Side-chain replacements in a nanobody designed against antibiotic biosynthesis monooxygenase

The target was antibiotic biosynthesis monooxygenase from Actinomycetes.

Target sequence: MSLVVVATMVPKPEFRDDVIATLEDVIARVHAEDAGCEVYSLNEGPDRLVMIEKWASPEDLQAHSTSPAFQALTAALEGKMAQDMDVQILQPHPAGTPGQGQV

Starting nanobody, numbered sequentially along the chain: QLQLQESGPGLVKPSETLSLTCTVSGGSIRVFYLNWGWIRQPPGKGLEWIGHINFHGPSKYNPSLENRVTISVDTSKNQFSLKLSSVTAADTAVYYCARVFALGLGNFLELVRGQGTLVTVSS

Predicted starting complex, target first:
């Protein structure tokens, strides 16, 4: 079953650009290397950054989330957040058209 | 390969505190997308979710147990634990630790489950 992830980061202001640059590098790696990644996108708010993701299976998300590369990423971000990362893992609920009613 | 191993006393007296530890091997407990949970199965009954925790410390508990439950993480030992206070015979069950995705609205998806340990509450 597919999974949708919404991960909200609130970086400390002095680290916002650094966190964005780090995430851009991760996005490139995830798109190139992580099996089952269907969406992995960065979204900016005025005081937060939001990753929206879609994974083909729980196994693919588990492999992504436990990989040495992702662990190194989370270590690199340590100390740069104003609050703990909020991660919501969601089950898709398709409705309407395939293009508009699901991620 | 990731493994979860429950440890703790198999017999607990009524009114005392049930205390279990889960040791995580073959992987780190410090994973942002994952939660670490406790589940139990009373004899002849279905599985009951107790609660789960992220390594940062946000925890969620089954509302029916929340007044008696504490789940905590020791990242330096790669372990997490369960304390269930004021136990009665109704708390007799096989207790499992697990790695889960915490879904919204108190739901979860179990990814890996330990082998389980029987805890009997008896005088």
């Amino acid at each position: 079953m597919s999974l949708v992830v919404v991960a909200t980061m609130v970086p400390k202001p002095e680290f916002r650009d650094d966190v964005i640059a780090t995430l851009e590098d991760v996005i490139a790696r995830v798109h190139a290397e992580d099996a089952g990644c269907e969406v992995y996108s960065l979204n900016e708010g005025p005081d937060r950054l939001v990753m929206i993701e879609k994974w083909a299976s729980p196994e693919d998300l588990q492999a992504h989330s436990t990989s040495p590369a992702f662990q190194a990423l989370t270590a690199a971000l340590e100390g740069k957040m104003a609050q703990d990362m909020d991660v919501q893992i969601l089950q898709p609920h398709p409705a309407g058209t395939p293009g508009q009613g699901q991620v | 390969q990731l493994q979860l191993q429950e440890s703790g006393p198999g017999l607990v007296k009524p009114s005392e505190t049930l205390s279990l530890t889960c040791t995580v091997s073959g992987g780190s407990i410090r994973v942002f997308y994952l939660n670490w949970g406790w589940i139990r199965q009373p004899p002849g009954k279905g599985l009951e979710w107790i609660g789960h925790i992220n390594f940062h410390g946000p925890s969620k508990y089954n509302p029916s147990l929340e007044n008696r439950v504490t789940i905590s993480v020791d990242t330096s030992k790669n372990q997490f634990s369960l304390k269930l206070s004021s136990v009665t015979a109704a708390d007799t069950a096989v207790y499992y630790c697990a790695r889960v995705f915490a879904l919204g609205l108190g739901n979860f998806l179990e990814l890996v489950r330990g082998q389980g340990t029987l805890v009997t509450v008896s005088s």

All structures and binding effects here were predicted by computation, and none was measured experimentally.

The first mutant carried Arg30→Gln/Phe32→Gln in the binder's CDR1. Arg30 had formed a salt bridge with target Glu78, and Phe32 had rested against target Thr74 and Met85. The pair ranked far below the starting sequence, which remained the working design. No reliable bound arrangement emerged. Removing a charge pair and a hydrophobic contact together probably left the loop poorly anchored, though the cost could not be divided between them.

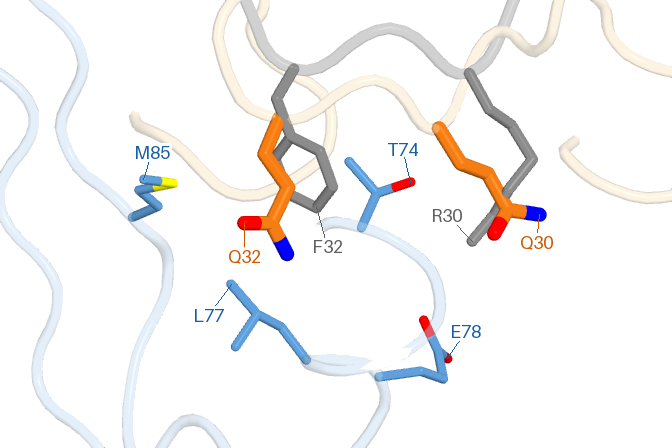
Arg30→Gln/Phe32→Gln with target Thr74, Leu77, Glu78 and Met85, showing old side chains in gray, new ones in orange and target residues in blue. Throughout, dashed lines are the polar contacts of just the one model drawn; the description keeps to bonds found in a majority of the models.

Leu103→Tyr changed a CDR3 residue that lay against Ile89, on a strand of the target. This mutant scored below the working design and was dropped. Its placement on the target was uncertain, but a rigid ring with a polar tip may have suited Ile89 less well than leucine did.

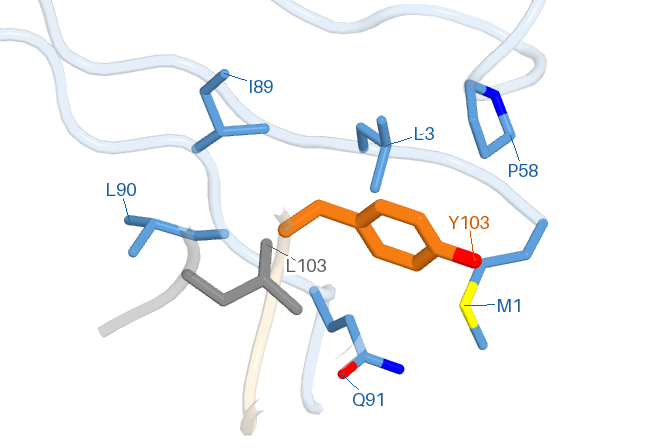
Leu103→Tyr with target Met1, Leu3, Pro58, Ile89, Leu90 and Gln91.

Next came Phe101→Ile/Leu109→Ile, both in CDR3. Phe101 had touched target Leu3, Pro58, Leu61, Gln62 and Ile89, while Leu109 had covered target Met1, Leu3 and Pro58. The modelled interface improved greatly, and this became the working design. Ile101 kept Leu3, Pro58 and Ile89, Ile109 kept the leucine's partners, and binder Leu34 gained contact with target Ser65. Compact branched side chains plausibly let the binder settle better on this hydrophobic patch, even with fewer partners at position 101. Neither replacement was made alone, so the credit belonged to the pair.

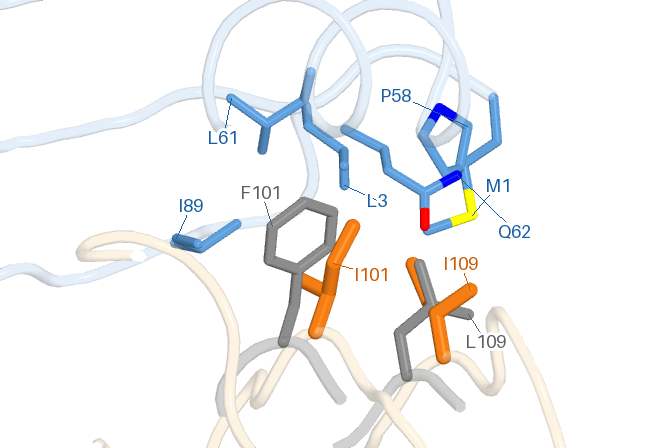
Phe101→Ile/Leu109→Ile among target Met1, Leu3, Pro58, Leu61, Gln62 and Ile89.

Leu34→Asn altered the CDR1 residue that now met target Ser65. It ranked far worse than the working design, and leucine stayed. The complex could not be modelled with confidence. Asparagine is similar in size but polar, which suggested that nonpolar bulk mattered here, either against the serine or in supporting the binder's own loops.

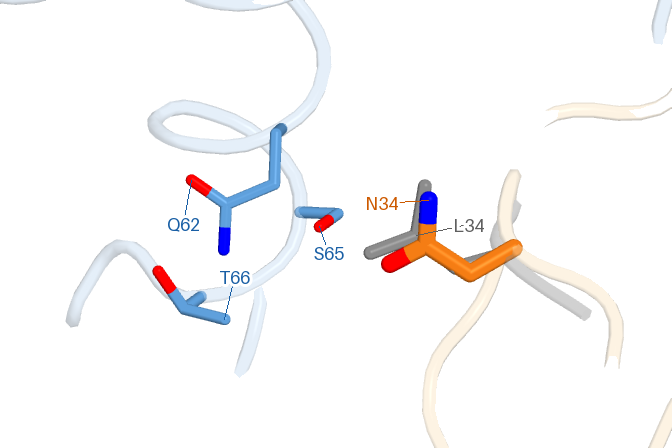
Leu34→Asn with target Gln62, Ser65 and Thr66.

Ile109→Ala shortened the binder side chain lying across target Met1, Leu3 and Pro58. The modelled interface deteriorated sharply, so isoleucine was retained. Alanine reached only Pro58. Elsewhere, binder Leu34 switched from target Ser65 to Gln62, and binder Ile101 picked up target Leu61. A methyl group was probably too small to cover Met1 and Leu3, and the shifted contacts apparently did not compensate.

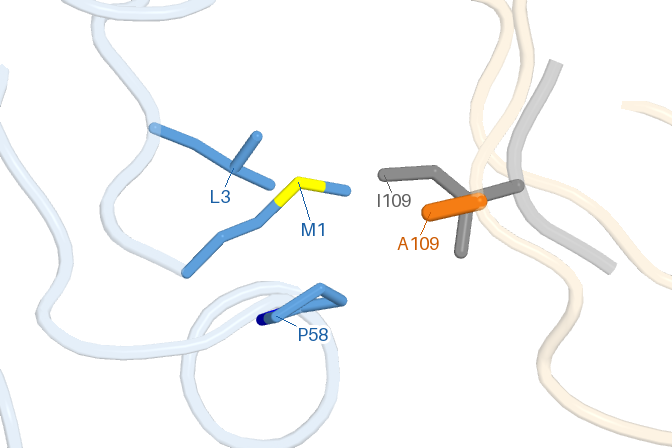
Ile109→Ala beside target Met1, Leu3 and Pro58.

Ile101→Tyr/Ile109→Val replaced the isoleucines that shared target Leu3 and Pro58, with Ile101 also touching Ile89 and Ile109 also touching Met1. The mutant scored far below the working design and was set aside. There was no dependable model of its contacts. Tyrosine might have crowded the patch, valine might have underfilled it, or both.

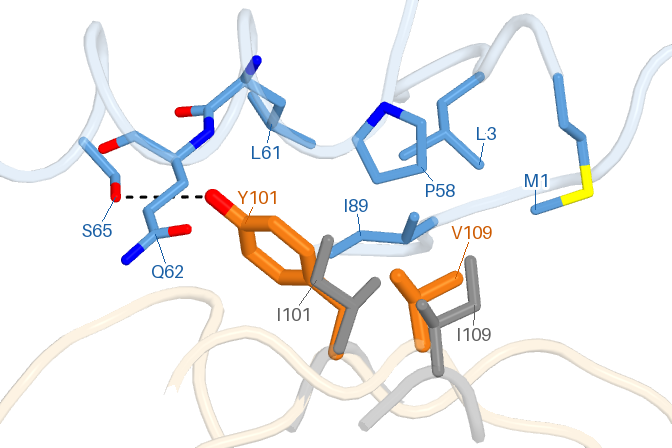
Ile101→Tyr/Ile109→Val with target Met1, Leu3, Pro58, Leu61, Gln62, Ser65 and Ile89.

Ile101→Tyr was then made alone, at the position facing target Leu3, Pro58 and Ile89. It too ranked far lower, and Ile101 stayed. Again the binder had no well-defined placement. Tyrosine was therefore enough to cause a large loss without the valine, probably because a bulky ring and a hydroxyl were hard to accommodate among nonpolar side chains.

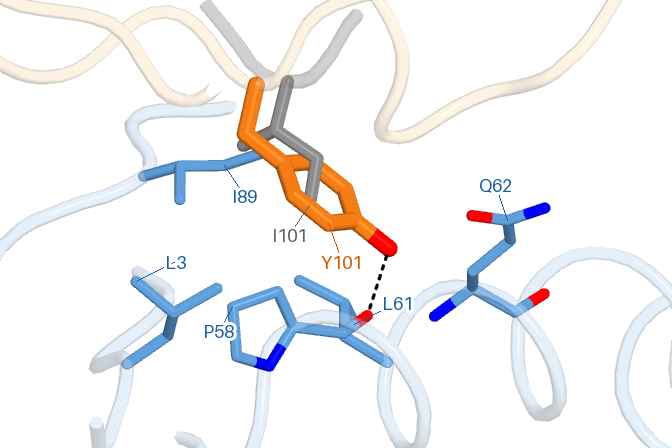
Ile101→Tyr among target Leu3, Pro58, Leu61, Gln62 and Ile89.

Tyr33→Phe removed a hydroxyl from CDR1. The tyrosine had nestled among target Val5, Glu53, Leu61, Ser65, Phe70 and Val87, hydrogen bonding to Glu53. The modelled interface deteriorated severely, and the replacement was rejected. Phenylalanine still met Leu61, Ser65, Phe70 and Val87 but lost Val5 and Glu53, while binder Leu34 came away from target Ser65. The hydroxyl likely supplied a partner for a carboxylate in largely hydrophobic surroundings, where an unpaired charge is costly.

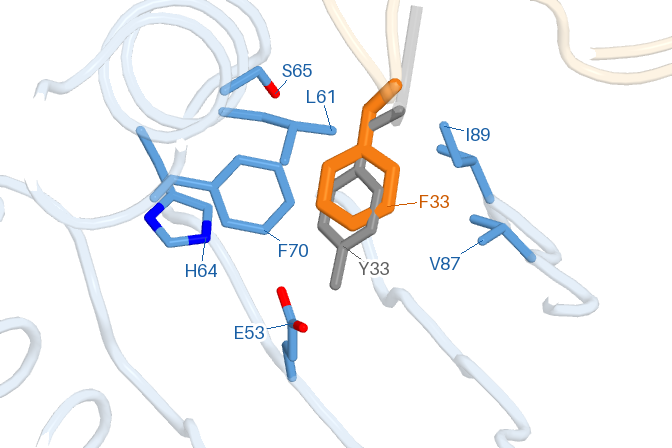
Tyr33→Phe with target Glu53, Leu61, His64, Ser65, Phe70, Val87 and Ile89.

Arg99→Gln changed a CDR3 residue that hydrogen bonded to Gln62 on a target helix. This mutant ranked lower than the working design and was not kept. Glutamine preserved the bond, and binder Phe32 and Leu34 gained contacts with target Phe70 and Gln62, respectively. The contacts did not explain the loss, although arginine's length or charge may have contributed.

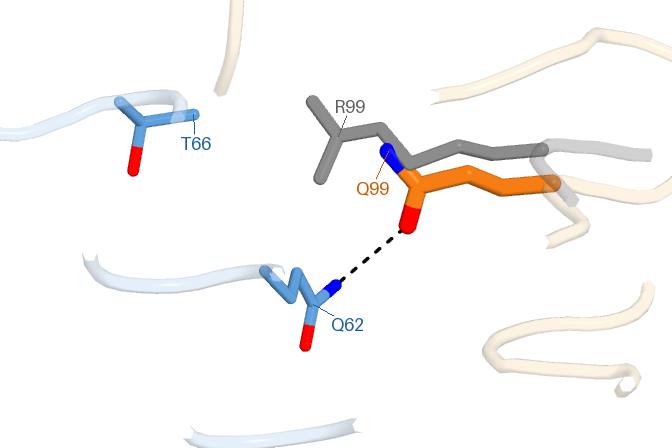
Arg99→Gln beside target Gln62 and Thr66.

Arg99→Thr put a short, branched side chain in place of the same partner of target Gln62. It scored far below the working design, which kept its arginine. No trustworthy complex was predicted. Threonine can form hydrogen bonds, but it may have lacked the reach to make this one.

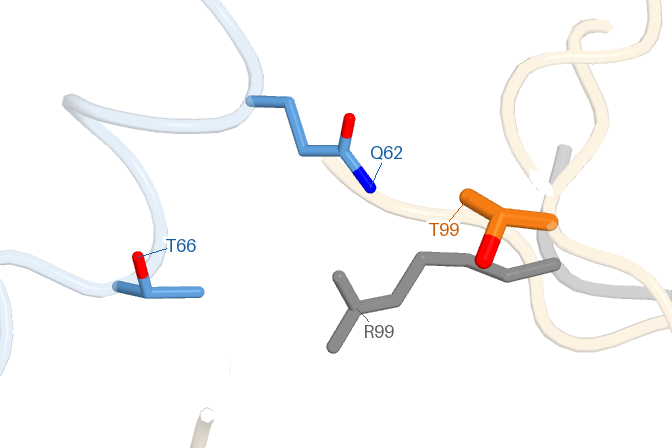
Arg99→Thr with target Gln62 and Thr66.

Gly104→Ala added a methyl group at a CDR3 position with no consistent target contact. The mutant ranked higher and became the working design. Ala104 formed a backbone-to-backbone hydrogen bond with target Ile89, and binder Arg99 now lay against target Gln62 as well as bonding to it. Since alanine is less flexible than glycine, it probably steadied the loop in a shape that could pair with the target strand.

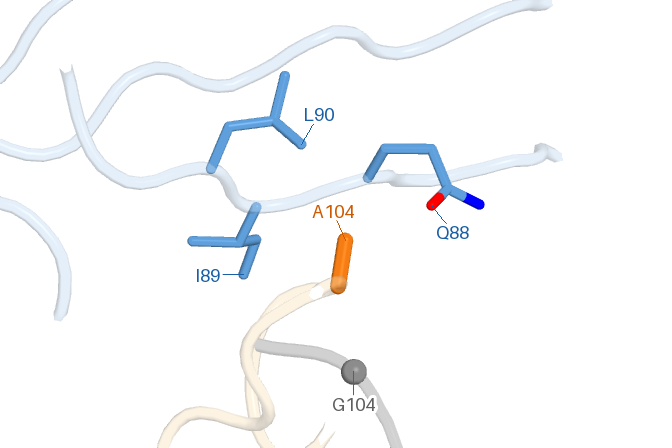
Gly104→Ala alongside target Gln88, Ile89 and Leu90.

Leu105→Tyr replaced the neighbouring binder residue, which only grazed target Gln91. The ranking was essentially unchanged, and leucine was kept. Tyrosine found no lasting contact with the target, suggesting that this side chain pointed mostly toward solvent.

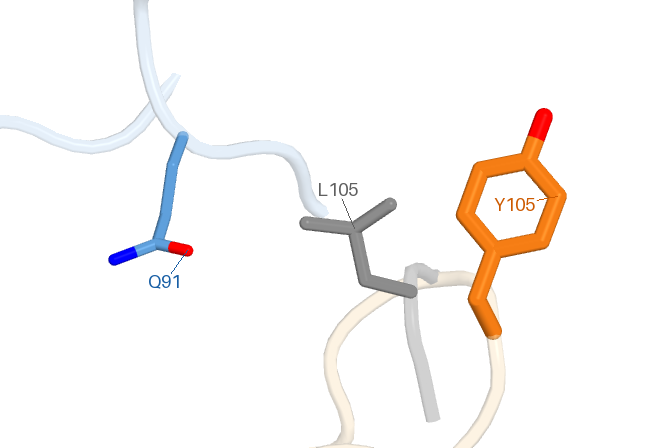
Leu105→Tyr with target Gln91.

Arg99→Glu/Leu105→Arg reversed the charge of the residue that bonded to and leaned on target Gln62, and added a positive charge where leucine had brushed target Gln91. The mutant ranked far worse and was discarded. Glu99 still hydrogen bonded to Gln62, while Arg105 had no stable partner. In the binder's CDR1, Val31 and Leu34 lost target Ser65, and Tyr33 traded its packing against target Glu53 for His64. Given the other results at position 99, glutamate seemed the likelier cause, but it was not tested alone.

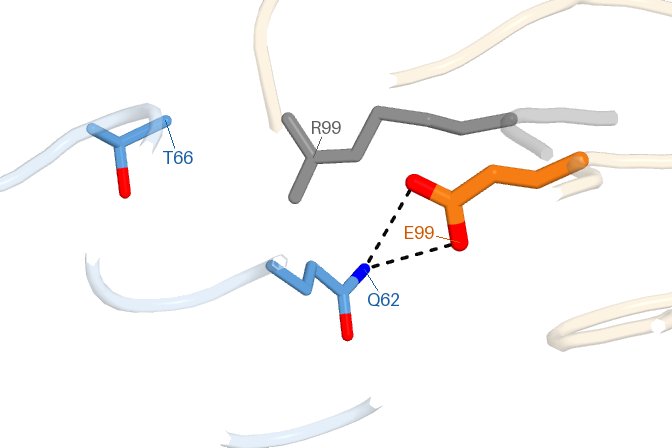
Arg99→Glu beside target Gln62 and Thr66.

Phe32→Gln/Arg99→Asn replaced the ring lying on target Thr74 and Met85 along with the arginine on target Gln62. It scored below the working design and was not carried forward. Gln32 touched target Met85 and Val87 and hydrogen bonded to the Met85 backbone, while Asn99 kept the bond to Gln62 without the packing. Binder Leu2, Ile101 and Leu111 gained target Thr66, Leu61 and Pro58, respectively, but binder Val31 lost Thr66 and Leu34 lost Ser65. The new contacts apparently did not repay the lost packing, and neither replacement could be singled out.

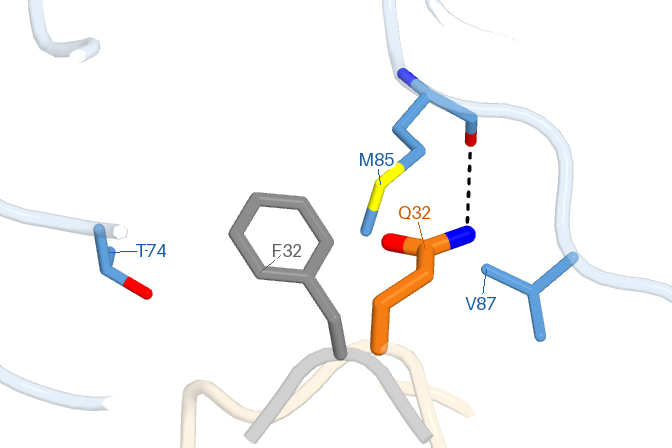
Phe32→Gln with target Thr74, Met85 and Val87.

Leu111→Val trimmed another CDR3 residue resting on target Gln62. The modelled interface deteriorated, so Leu111 remained. Valine still touched Gln62, and binder Ile101 gained target Leu61, leaving no obvious explanation in the contacts. The longer leucine may simply have fitted more snugly.

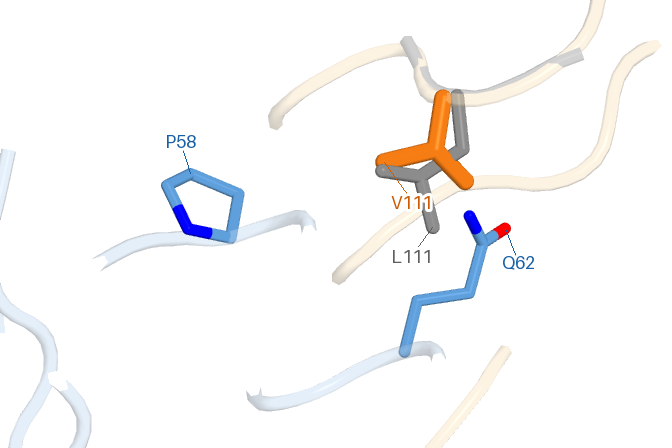
Leu111→Val with target Pro58 and Gln62.

Leu105→Asp introduced a negative charge at the binder position that skimmed target Gln91. It scored about level with the working design and was not adopted. Aspartate made the same glancing contact. Tolerance of both an aromatic ring and a small acid suggested that this side chain contributed little to the interface.

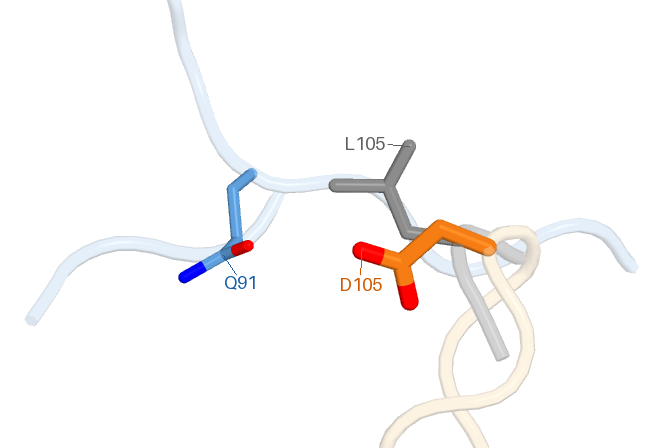
Leu105→Asp near target Gln91.

Phe32→Ile exchanged the CDR1 ring on target Thr74 and Met85 for a smaller hydrophobic group. The modelled interface improved, and the mutant became the working design. Ile32 sat against target Phe70 instead of the former partners. A branched aliphatic side chain probably fitted better beside that ring, which binder Tyr33 also touched.

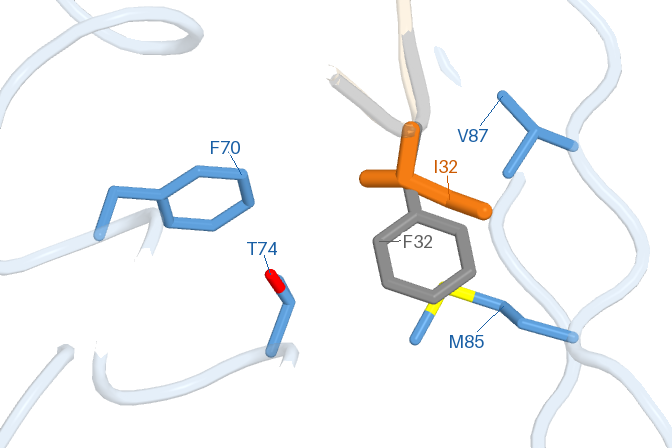
Phe32→Ile among target Phe70, Thr74, Met85 and Val87.

Val31→His changed the CDR1 residue lying against target Ser65 and Thr66. It ranked far lower than the working design, and valine stayed. Histidine touched Ser65 and hydrogen bonded to its backbone but lost Thr66. Binder Ile32 gained target Met85, yet the salt bridge from binder Arg30 to target Glu78 disappeared, as did the packing of binder Leu34 against Ser65 and Arg99 against Gln62. Making room for the imidazole ring likely displaced the binder, at a cost greater than the new bond was worth.

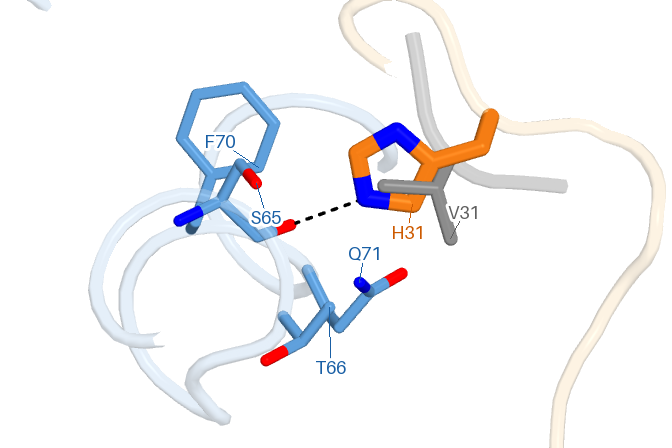
Val31→His with target Ser65, Thr66, Phe70 and Gln71.

Val31→Ile lengthened the same valine on target Ser65 and Thr66 by one carbon. The mutant ranked about the same, leaving the working design unchanged. Isoleucine kept both partners, so the shared branched shape seemed sufficient and the extra carbon offered no evident benefit.

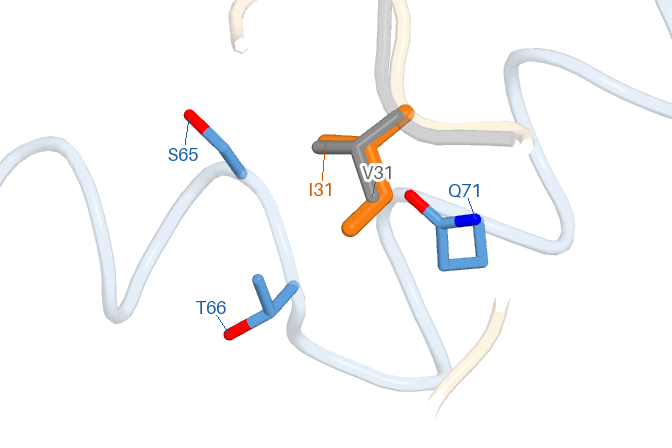
Val31→Ile with target Ser65, Thr66 and Gln71.

The best design overall carried Phe32→Ile/Phe101→Ile/Gly104→Ala/Leu109→Ile. It ranked far above the starting nanobody, and its interface was predicted with confidence.

Final sequence: QLQLQESGPGLVKPSETLSLTCTVSGGSIRVIYLNWGWIRQPPGKGLEWIGHINFHGPSKYNPSLENRVTISVDTSKNQFSLKLSSVTAADTAVYYCARVIALALGNFIELVRGQGTLVTVSS

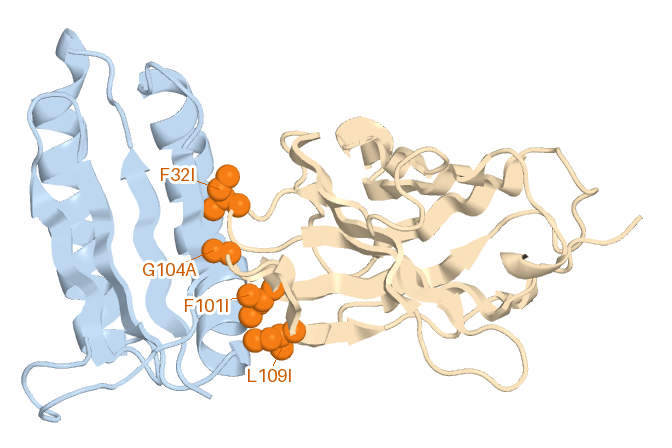
The whole final complex, with the target in pale blue, the binder in pale orange and side chains that differ from the start as orange spheres.

Against this target, the predictions favored aliphatic CDR3 side chains over the patch formed by target Met1, Leu3, Pro58 and Ile89. Isoleucines at binder positions 101 and 109 were the best combination tried, with Leu103 against target Ile89 and Gln91 and Ala104 bonding to the Ile89 backbone. Around target Gln62, the longer binder side chains Arg99 and Leu111 were preferred, while binder position 105 tolerated quite different chemistry.

In CDR1, the predictions favored Tyr33 with its hydrogen bond to target Glu53, flanked by modest hydrophobic residues: valine or isoleucine at 31 against target Ser65 and Thr66, isoleucine at 32 against Phe70, and leucine at 34 against Ser65. In the final model, binder Arg30 paired with target Glu78 and made a backbone hydrogen bond to Gln71, though it was never replaced alone. The contact between CDR2 His56 and target Asp84 went untested.

The replacements to avoid, by these predictions, were tyrosine at binder position 101 or 103, histidine at 31, phenylalanine at 33, asparagine at 34, and shorter side chains at 99, 109 or 111. An added hydrogen bond did not by itself mean stronger predicted binding, and the mutants that gained one while losing neighbouring packing ranked lower.